# A helical minibinder against the HPr phosphocarrier of Succinatimonas hippei

The target, an HPr family phosphocarrier from Succinatimonas hippei: MIEFSFRISDGKCIHTRPAGELAKLLSAFSSDVTIEHKNQVADGKNLMSLMSLNLRGGDVIKIQIHGTDEIKVQHQCEYFLLNNF

The starting design, a 92-residue minibinder: SSLEELFNEFLFELLDKHEDELDEVFDKIQRADDREDIYDRFMKIFEKLAGKTGGKSVKSTKKDFKKVIHELIDEFFDRNRSRRYRRRRRRD

The two are predicted to dock like this:
């Protein structure tokens, strides 16, 4: 199981397009991915779930990855977050 | 669930083909607009997709999608209540 945190850039917010692209990316892998913000938890493969977090610039999220391809998922997820959030 | 997965795939299709309309729906959700308006907007987008493909049994498919949309949107609103986060069934 892999766990890491990420801070949303101050000029960014989660729009439908980047959230959908993230969910599509994560859906290509077998590992379970959860994204937490404060007291809310989202399924990283589900667009509706991601949008429910209402993330804004400055928010810190915790990503948890569990599965056989979890290391690959971590690399892809971190790269995506850095380039889009 | 297979219904949640089906709805998620529908949202991916909307993102590809109707991004502006999907953006508008999520914007309204974030403003805590009326749930019935949100259901109605999703159904209108669905009908546009079904009409373009010349879909058969549009009424039957529409009814099934309406049930899925109602369930998922209700769950979405329940999850956004701050004092209710611990009710989640995380181990499902």
């Amino acid at each position: 199981m892999i766990e890491f945190s990420f801070r949303i850039s101050d000029g960014k917010c989660i729009h439908t397009r980047p959230a959908g692209e993230l969910a599509k990316l994560l859906s290509a892998f077998s590992s379970d991915v959860t994204i937490e913000h404060k007291n809310q938890v989202a399924d990283g493969k589900n667009l509706m779930s991601l949008m429910s977090l209402n993330l804004r610039g400055g928010d810190v999220i915790k990503i948890q990855i569990h599965g056989t391809d979890e290391i690959k998922v971590q690399h892809q997820c971190e790269y995506f977050l850095l380039n889009n959030f | 669930s297979s219904l949640e997965e089906l709805f998620n795939e529908f949202l991916f299709e909307l993102l590809d083909k109707h991004e502006d309309e999907l953006d508008e729906v999520f914007d309204k959700i974030q403003r805590a607009d009326d749930r019935e308006d949100i259901y109605d907007r999703f159904m209108k987008i669905f009908e546009k997709l079904a009409g373009k493909t010349g879909g058969k049994s549009v009424k039957s498919t529409k009814k099934d999608f309406k049930k899925v949309i109602h369930e998922l949107i209700d769950e979405f609103f329940d999850r956004n209540r701050s004092r209710r986060y611990r009710r989640r069934r995380r181990r499902d």

The site on the target was largely helical, with a hydrophobic patch formed by Leu47, Met48 and Met51. On one side ran the target helix carrying Thr16, Arg17, Gly20 and Lys24; elsewhere, target Gln40, Asp43, Asn46 and Asn54 made a polar rim. The binder covered this surface mainly with helices 1, 2 and 4.

Every structure and binding outcome described here was computed, and none was measured. Each variant was made from the best design so far, called the template, and all replacements were in the binder.

## Helix 4 and positions outside the interface

Asp27Arg + Asn80Gln left predicted binding about the same, and the template was kept. Binder position 27 had no stable contact with either side chain. Binder Asn80 had hydrogen-bonded to target Asn54, whereas the longer glutamine only grazed target Ser52. A new bond from binder Gln30 to the backbone of target Met51 may have compensated.

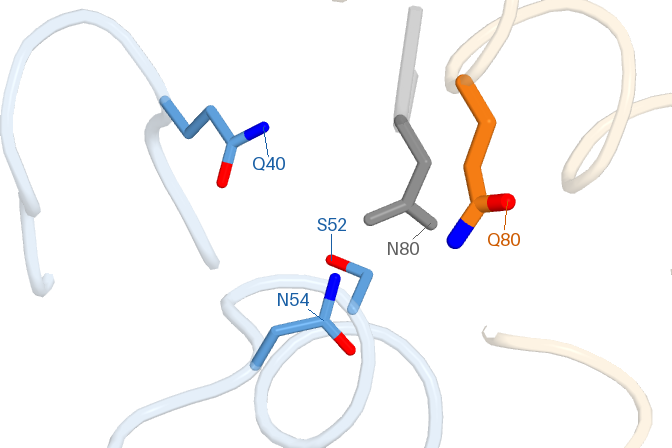
Asn80Gln, with the old side chain in gray, the new one in orange, and target Gln40, Ser52 and Asn54 in blue. Here and below, any dashes link polar atoms that lie close in one sampled model; the description keeps to bonds found in a majority of the models.

Asp27Arg + Thr53Ile + Gly55Phe gave a predicted gain and became the template. None of these positions engaged the target consistently before or after, and the only addition was packing of binder Asp23 against target Thr16. The contacts did not really explain the gain.

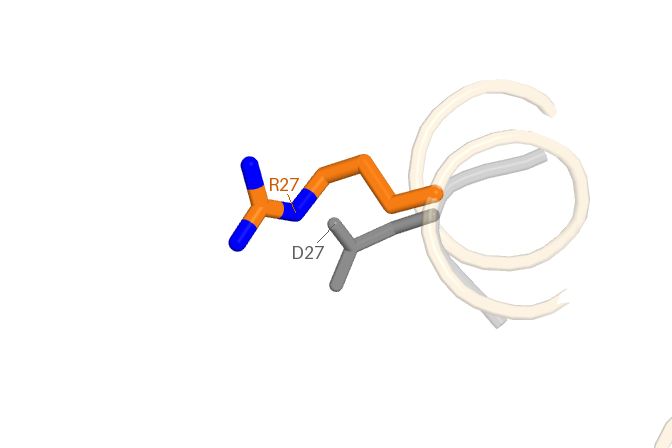
Asp27Arg, with no target residue near enough to be drawn.

With Leu72Gln + Phe76Lys + Arg87Glu, predicted binding was stronger, and all three were carried forward. Binder Phe76 had rested on target Met48, Met51 and Ser52; lysine gave up Met51 but kept the others, plausibly through its aliphatic stem. Binder position 72 still only brushed target Met48, and 87 stayed out of contact. Binder Ile29 newly reached target Met48, but no single replacement could be credited.

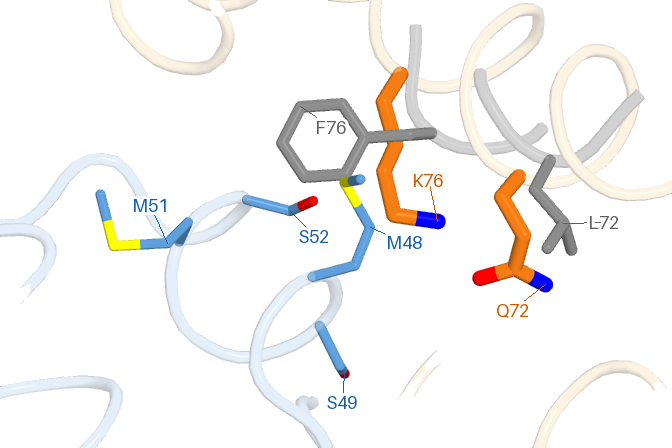
Phe76Lys and Leu72Gln beside target Met48, Ser49, Met51 and Ser52.

## The central helices and the Asn54 edge

Leu3Met + Phe12Ile produced a large predicted loss. Binder position 3 had no lasting contact either way. The binder's Phe12 ring had lain against target Ala23 and Lys24, while isoleucine met target Lys24 and Leu47, and the backbone hydrogen bond from binder Leu15 to target Arg17 disappeared. A shorter, branched side chain probably covered this helix face less well.

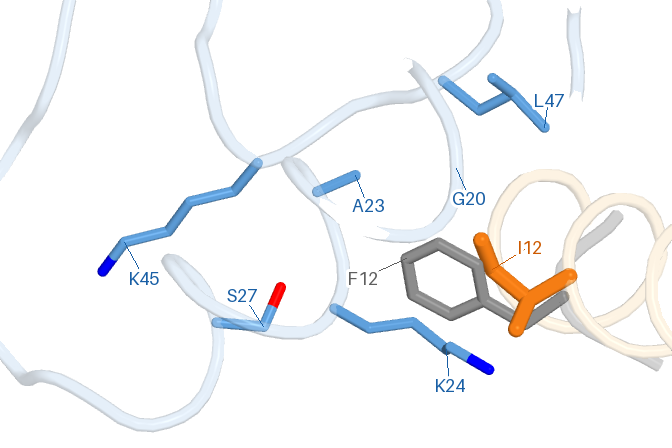
Phe12Ile among target Gly20, Ala23, Lys24, Ser27, Lys45 and Leu47.

Asp23His + Gln30Thr + Lys76Thr was far inferior to the template by the score. Binder His23 kept the hydrogen bond to target Thr16, and position 30 stayed at the fringe of target Asn54. The visible change was at target Met48, which lost both binder residue 76 and binder Ile29, suggesting that threonine was too short at 76.

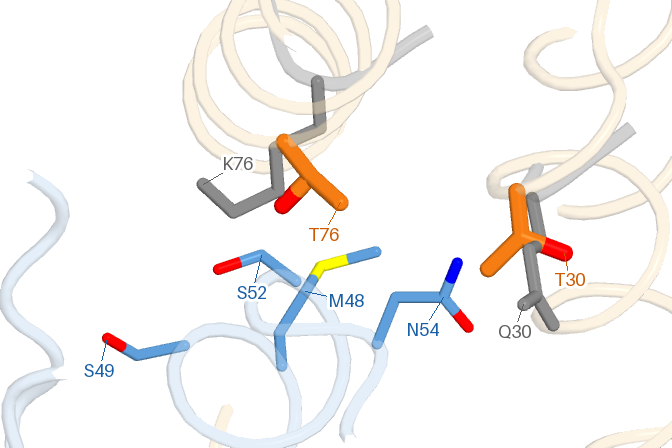
Lys76Thr and Gln30Thr with target Met48, Ser49, Ser52 and Asn54.

For Gln30Tyr + Gln72Met + Asn80Gln, the predicted effect was negative. The tyrosine lay against target Met51 and Asn54 and bonded to the Met51 backbone, and the methionine settled on target Met48. However, binder residue 80 lost its bond to target Asn54, and binder Ile29 and Lys76 lost their packing. The new contacts apparently did not repay those given up.

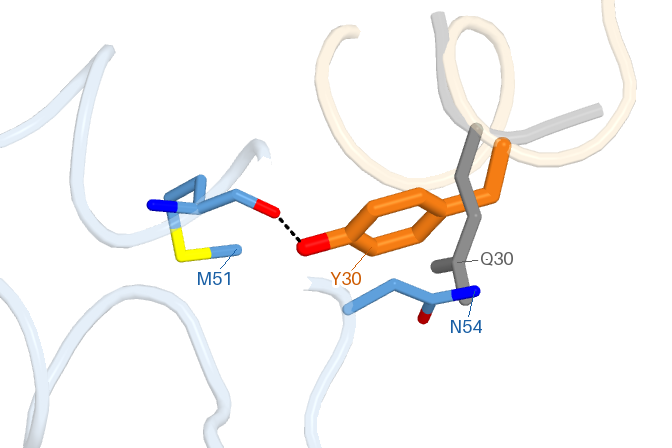
Gln30Tyr next to target Met51 and Asn54.

Phe7Leu + Asp23Glu weakened predicted binding. The glutamate kept the hydrogen bond to target Thr16 and extended to target His15. But the leucine scarcely reached target Met48, where the ring had rested, and binder Leu11 and Ile29 came away from target Leu47 and Met48, respectively. Thinner hydrophobic cover may have outweighed the added polar contacts.

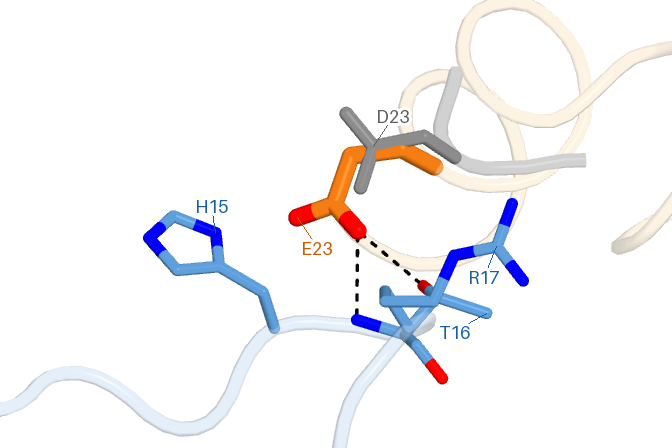
Asp23Glu with target His15, Thr16 and Arg17.

Phe12Ile + Gln30Tyr + Asn80Gln was expected to hurt binding greatly. Binder Ile12 retained target Lys24 but lost Ala23. The tyrosine again bonded to target backbone, Gln80 did not keep the bond to target Asn54, and binder Phe7 and Ile29 left target Met48. The other two replacements had appeared in a milder loss, so suspicion fell on position 12.

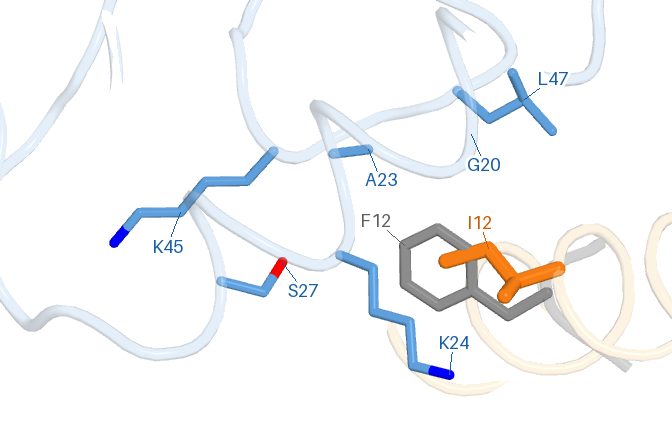
Phe12Ile facing target Gly20, Ala23, Lys24, Ser27, Lys45 and Leu47.

Leu15Ala + Gln30Tyr + Asn80Gln brought a predicted loss. Binder Leu15 had spanned target Thr16, Arg17 and Gly20, where the glycine left room for a bulky partner; alanine reached only Thr16. The pose shifted, and binder Asn8 lost its hold on target Lys45 and Asn46. Binder positions 30 and 80 made much the same trade as before, so the alanine's share was uncertain.

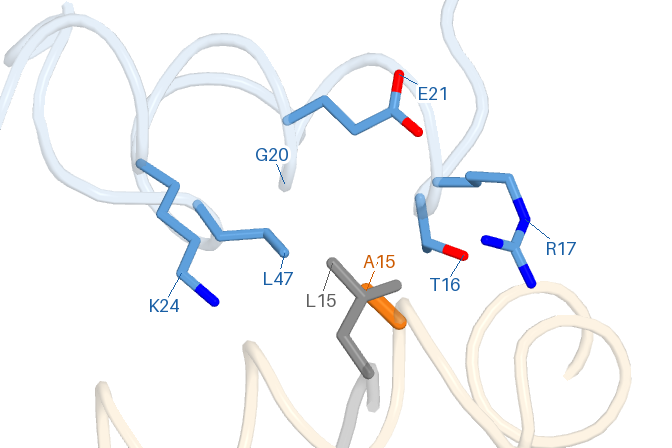
Leu15Ala with target Thr16, Arg17, Gly20, Glu21, Lys24 and Leu47.

Leu15Glu + Gln30Tyr made predicted binding much weaker. The binder could no longer be placed reliably on the target. Other Tyr30 variants had still docked, so the likelier cause was a charge introduced into a snug packing site near target Glu21.

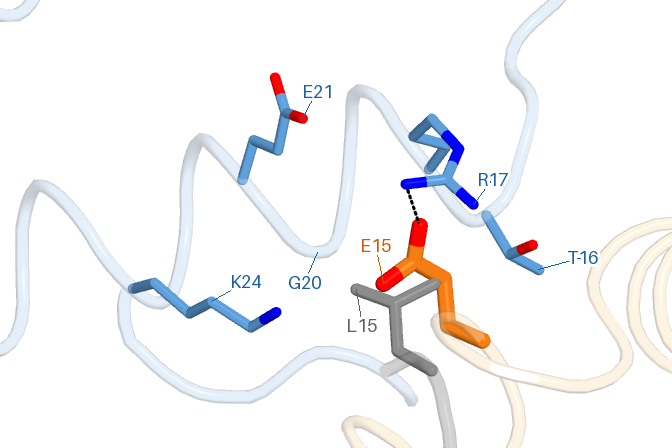
Leu15Glu with target Thr16, Arg17, Gly20, Glu21 and Lys24.

## The Asp43 rim and the hydrophobic patch

Asn8Arg + Phe26Leu had a positive predicted effect, and this variant became the template. Binder Asn8 had bonded to the backbone of target Lys45 and Leu47; arginine instead formed a salt bridge with target Asp43 and lay along Lys45 and Asn46. Binder Leu26 kept target Thr16, Met48 and Met51 but released Leu47, which binder Phe12 and Leu15 took up. The smaller residue may have let helix 1 settle, though the two effects were not separated.

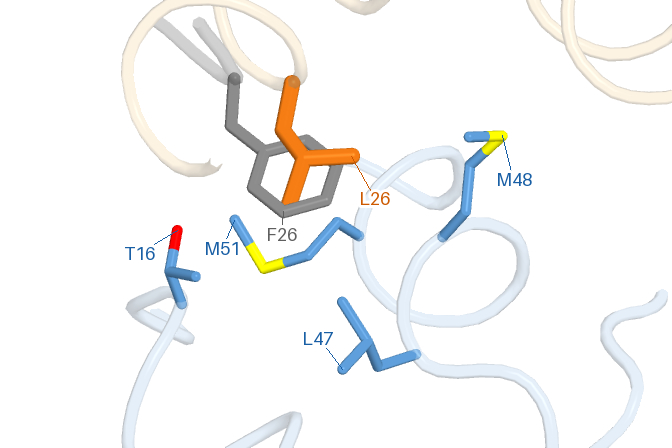
Phe26Leu over target Thr16, Leu47, Met48 and Met51.

Arg8Asn + Asn80Gln caused a large predicted loss. The asparagine recovered its backbone bonds but forfeited the bridge to target Asp43, and the glutamine dropped the bond to target Asn54. Binder Phe12, Leu15 and Leu22 all withdrew from target Leu47. Since Asn80Gln had once been tolerated, albeit on another template, losing the arginine probably mattered more.

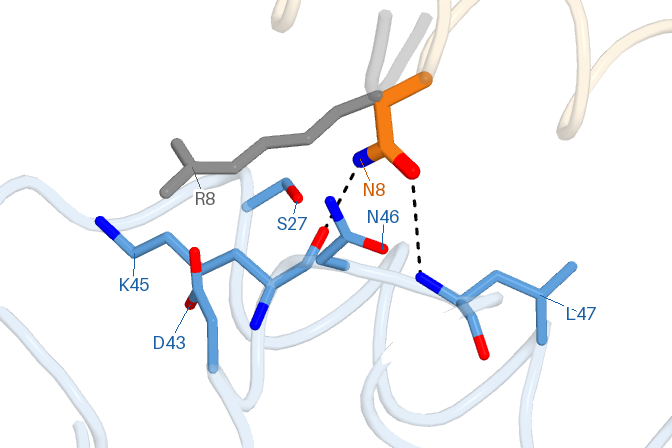
Arg8Asn near target Ser27, Asp43, Lys45, Asn46 and Leu47.

His18Pro + Leu26Phe was much inferior by the score, and no trustworthy docking emerged. Binder His18 had sat in the loop between helices 1 and 2 without a regular target partner. Proline may have distorted that turn, or the phenylalanine, acceptable in earlier templates, may have fitted poorly once binder Arg8 was present.

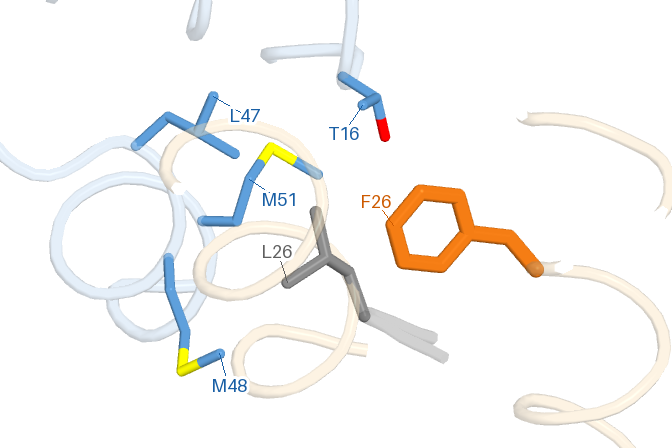
Leu26Phe, with the variant laid onto the template's pose, beside target Thr16, Leu47, Met48 and Met51.

## Helix 1 along the Arg17 to Lys24 face

After Phe12Leu + Gln30Thr + Gln72Met, predicted binding was far weaker, with no dependable placement of the binder. In the template, binder Phe12 had covered target Ala23, Lys24, Ser27 and Leu47, while binder Gln30 and Gln72 had by now formed hydrogen bonds to the target's Met51 backbone and Asn46, respectively. Any of these could have mattered, though the result matched the other removals of the ring.

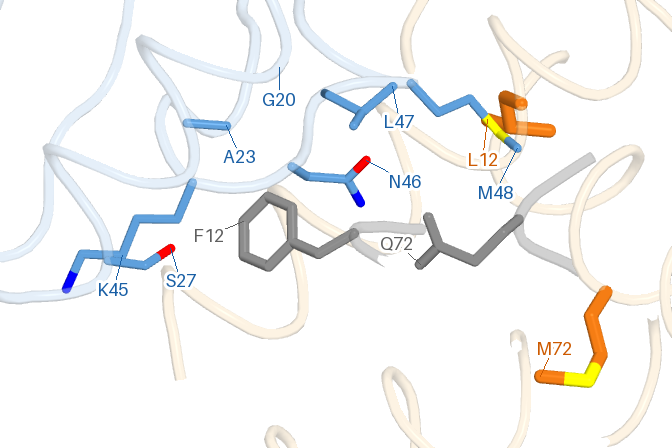
Phe12Leu and Gln72Met, with the variant laid onto the template's pose, near target Gly20, Ala23, Ser27, Lys45, Asn46, Leu47 and Met48.

For Phe12Ile + Leu15Ala + Asn80Gln, the predicted effect was strongly negative. The binder moved: Ile12 now sat by target Arg17 and Gly20, Ala15 kept only target Thr16 and Arg17, and Gln80 lost target Asn54. Binder Arg8 abandoned target Asp43 for Ala23 and Lys24. The two large hydrophobic side chains seemed to have held helix 1 in register.

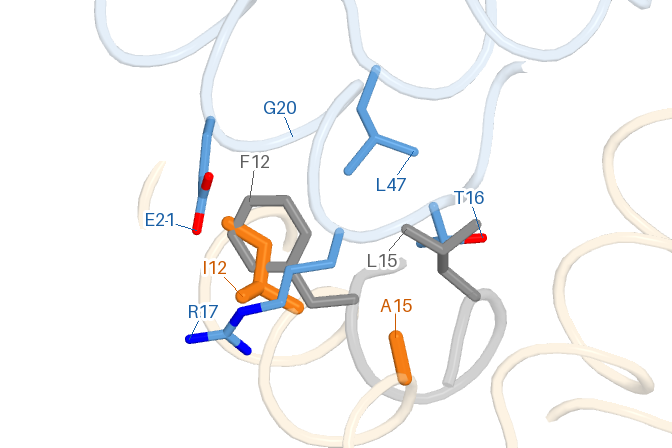
Phe12Ile and Leu15Ala, with the old binder laid onto the new pose, near target Thr16, Arg17, Gly20, Glu21 and Leu47.

Phe7Leu + Asp16Glu + Arg27Lys was expected to hurt binding severely. Binder Leu7 still touched target Met48, and position 27 remained uninvolved. Binder Glu16 kept the salt bridge to target Lys24 and added one to Arg17, but also approached the like charge of target Glu21. Meanwhile binder Arg8 lost target Asp43 and Asn46. Repulsion and that lost anchor were plausible causes, though Phe7Leu had also featured in an earlier loss.

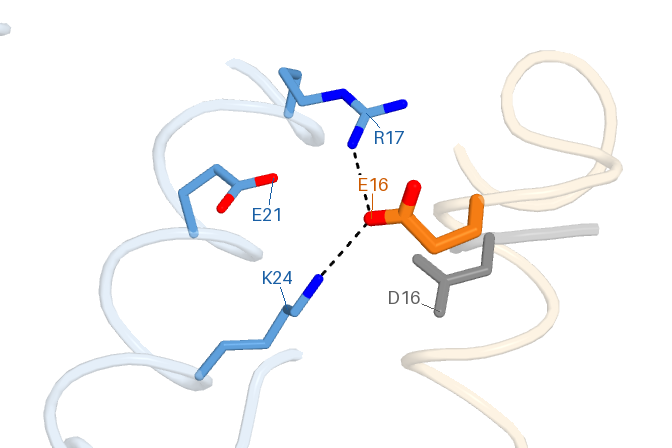
Asp16Glu among target Arg17, Glu21 and Lys24.

## The whole interface

The best design was the template established by Asn8Arg + Phe26Leu, which also carried Asp27Arg, Thr53Ile, Gly55Phe, Leu72Gln, Phe76Lys and Arg87Glu. Its predicted binding was far stronger than that of the starting design, and its interface was modelled with confidence.

Its sequence: SSLEELFREFLFELLDKHEDELDEVLRKIQRADDREDIYDRFMKIFEKLAGKIGFKSVKSTKKDFKKVIHEQIDEKFDRNRSRRYRERRRRD

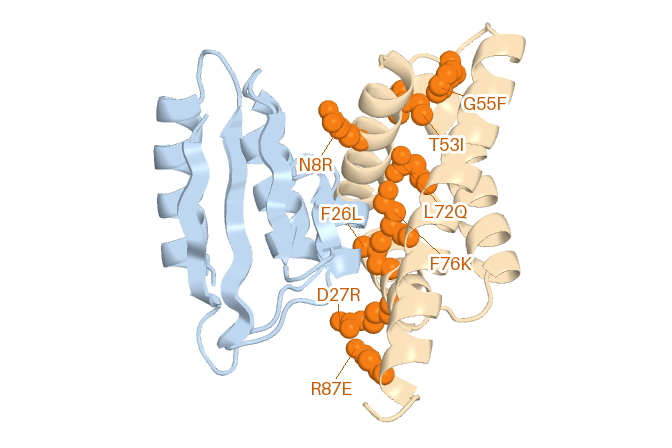
The final complex, with the target in pale blue, the binder in pale orange, and side chains that differ from the start as orange spheres.

The predictions favored a hydrophobic center on the binder: an aromatic Phe12 against target Ala23 and Lys24, Leu15 over target Gly20, and Phe7, Leu11, Leu22, Leu26 and Ile29 covering the target's Leu47, Met48 and Met51 patch. Around it they favored polar side chains of suitable reach, with binder Arg8 meeting target Asp43, Asp16 meeting target Lys24, Glu19 meeting target Arg17, Asp23 meeting target Thr16, and Asn80 meeting target Asn54. A long side chain at binder position 76 kept target Met48 covered.

They disfavored variants that shrank binder position 7, 12 or 15, put a charge at 15, brought an acid close to target Glu21, or placed proline in the loop after helix 1. Because replacements always came in groups, these preferences remained inferences. Still, extra hydrogen bonds at the rim repeatedly failed to improve predicted binding when packing at the center was lost.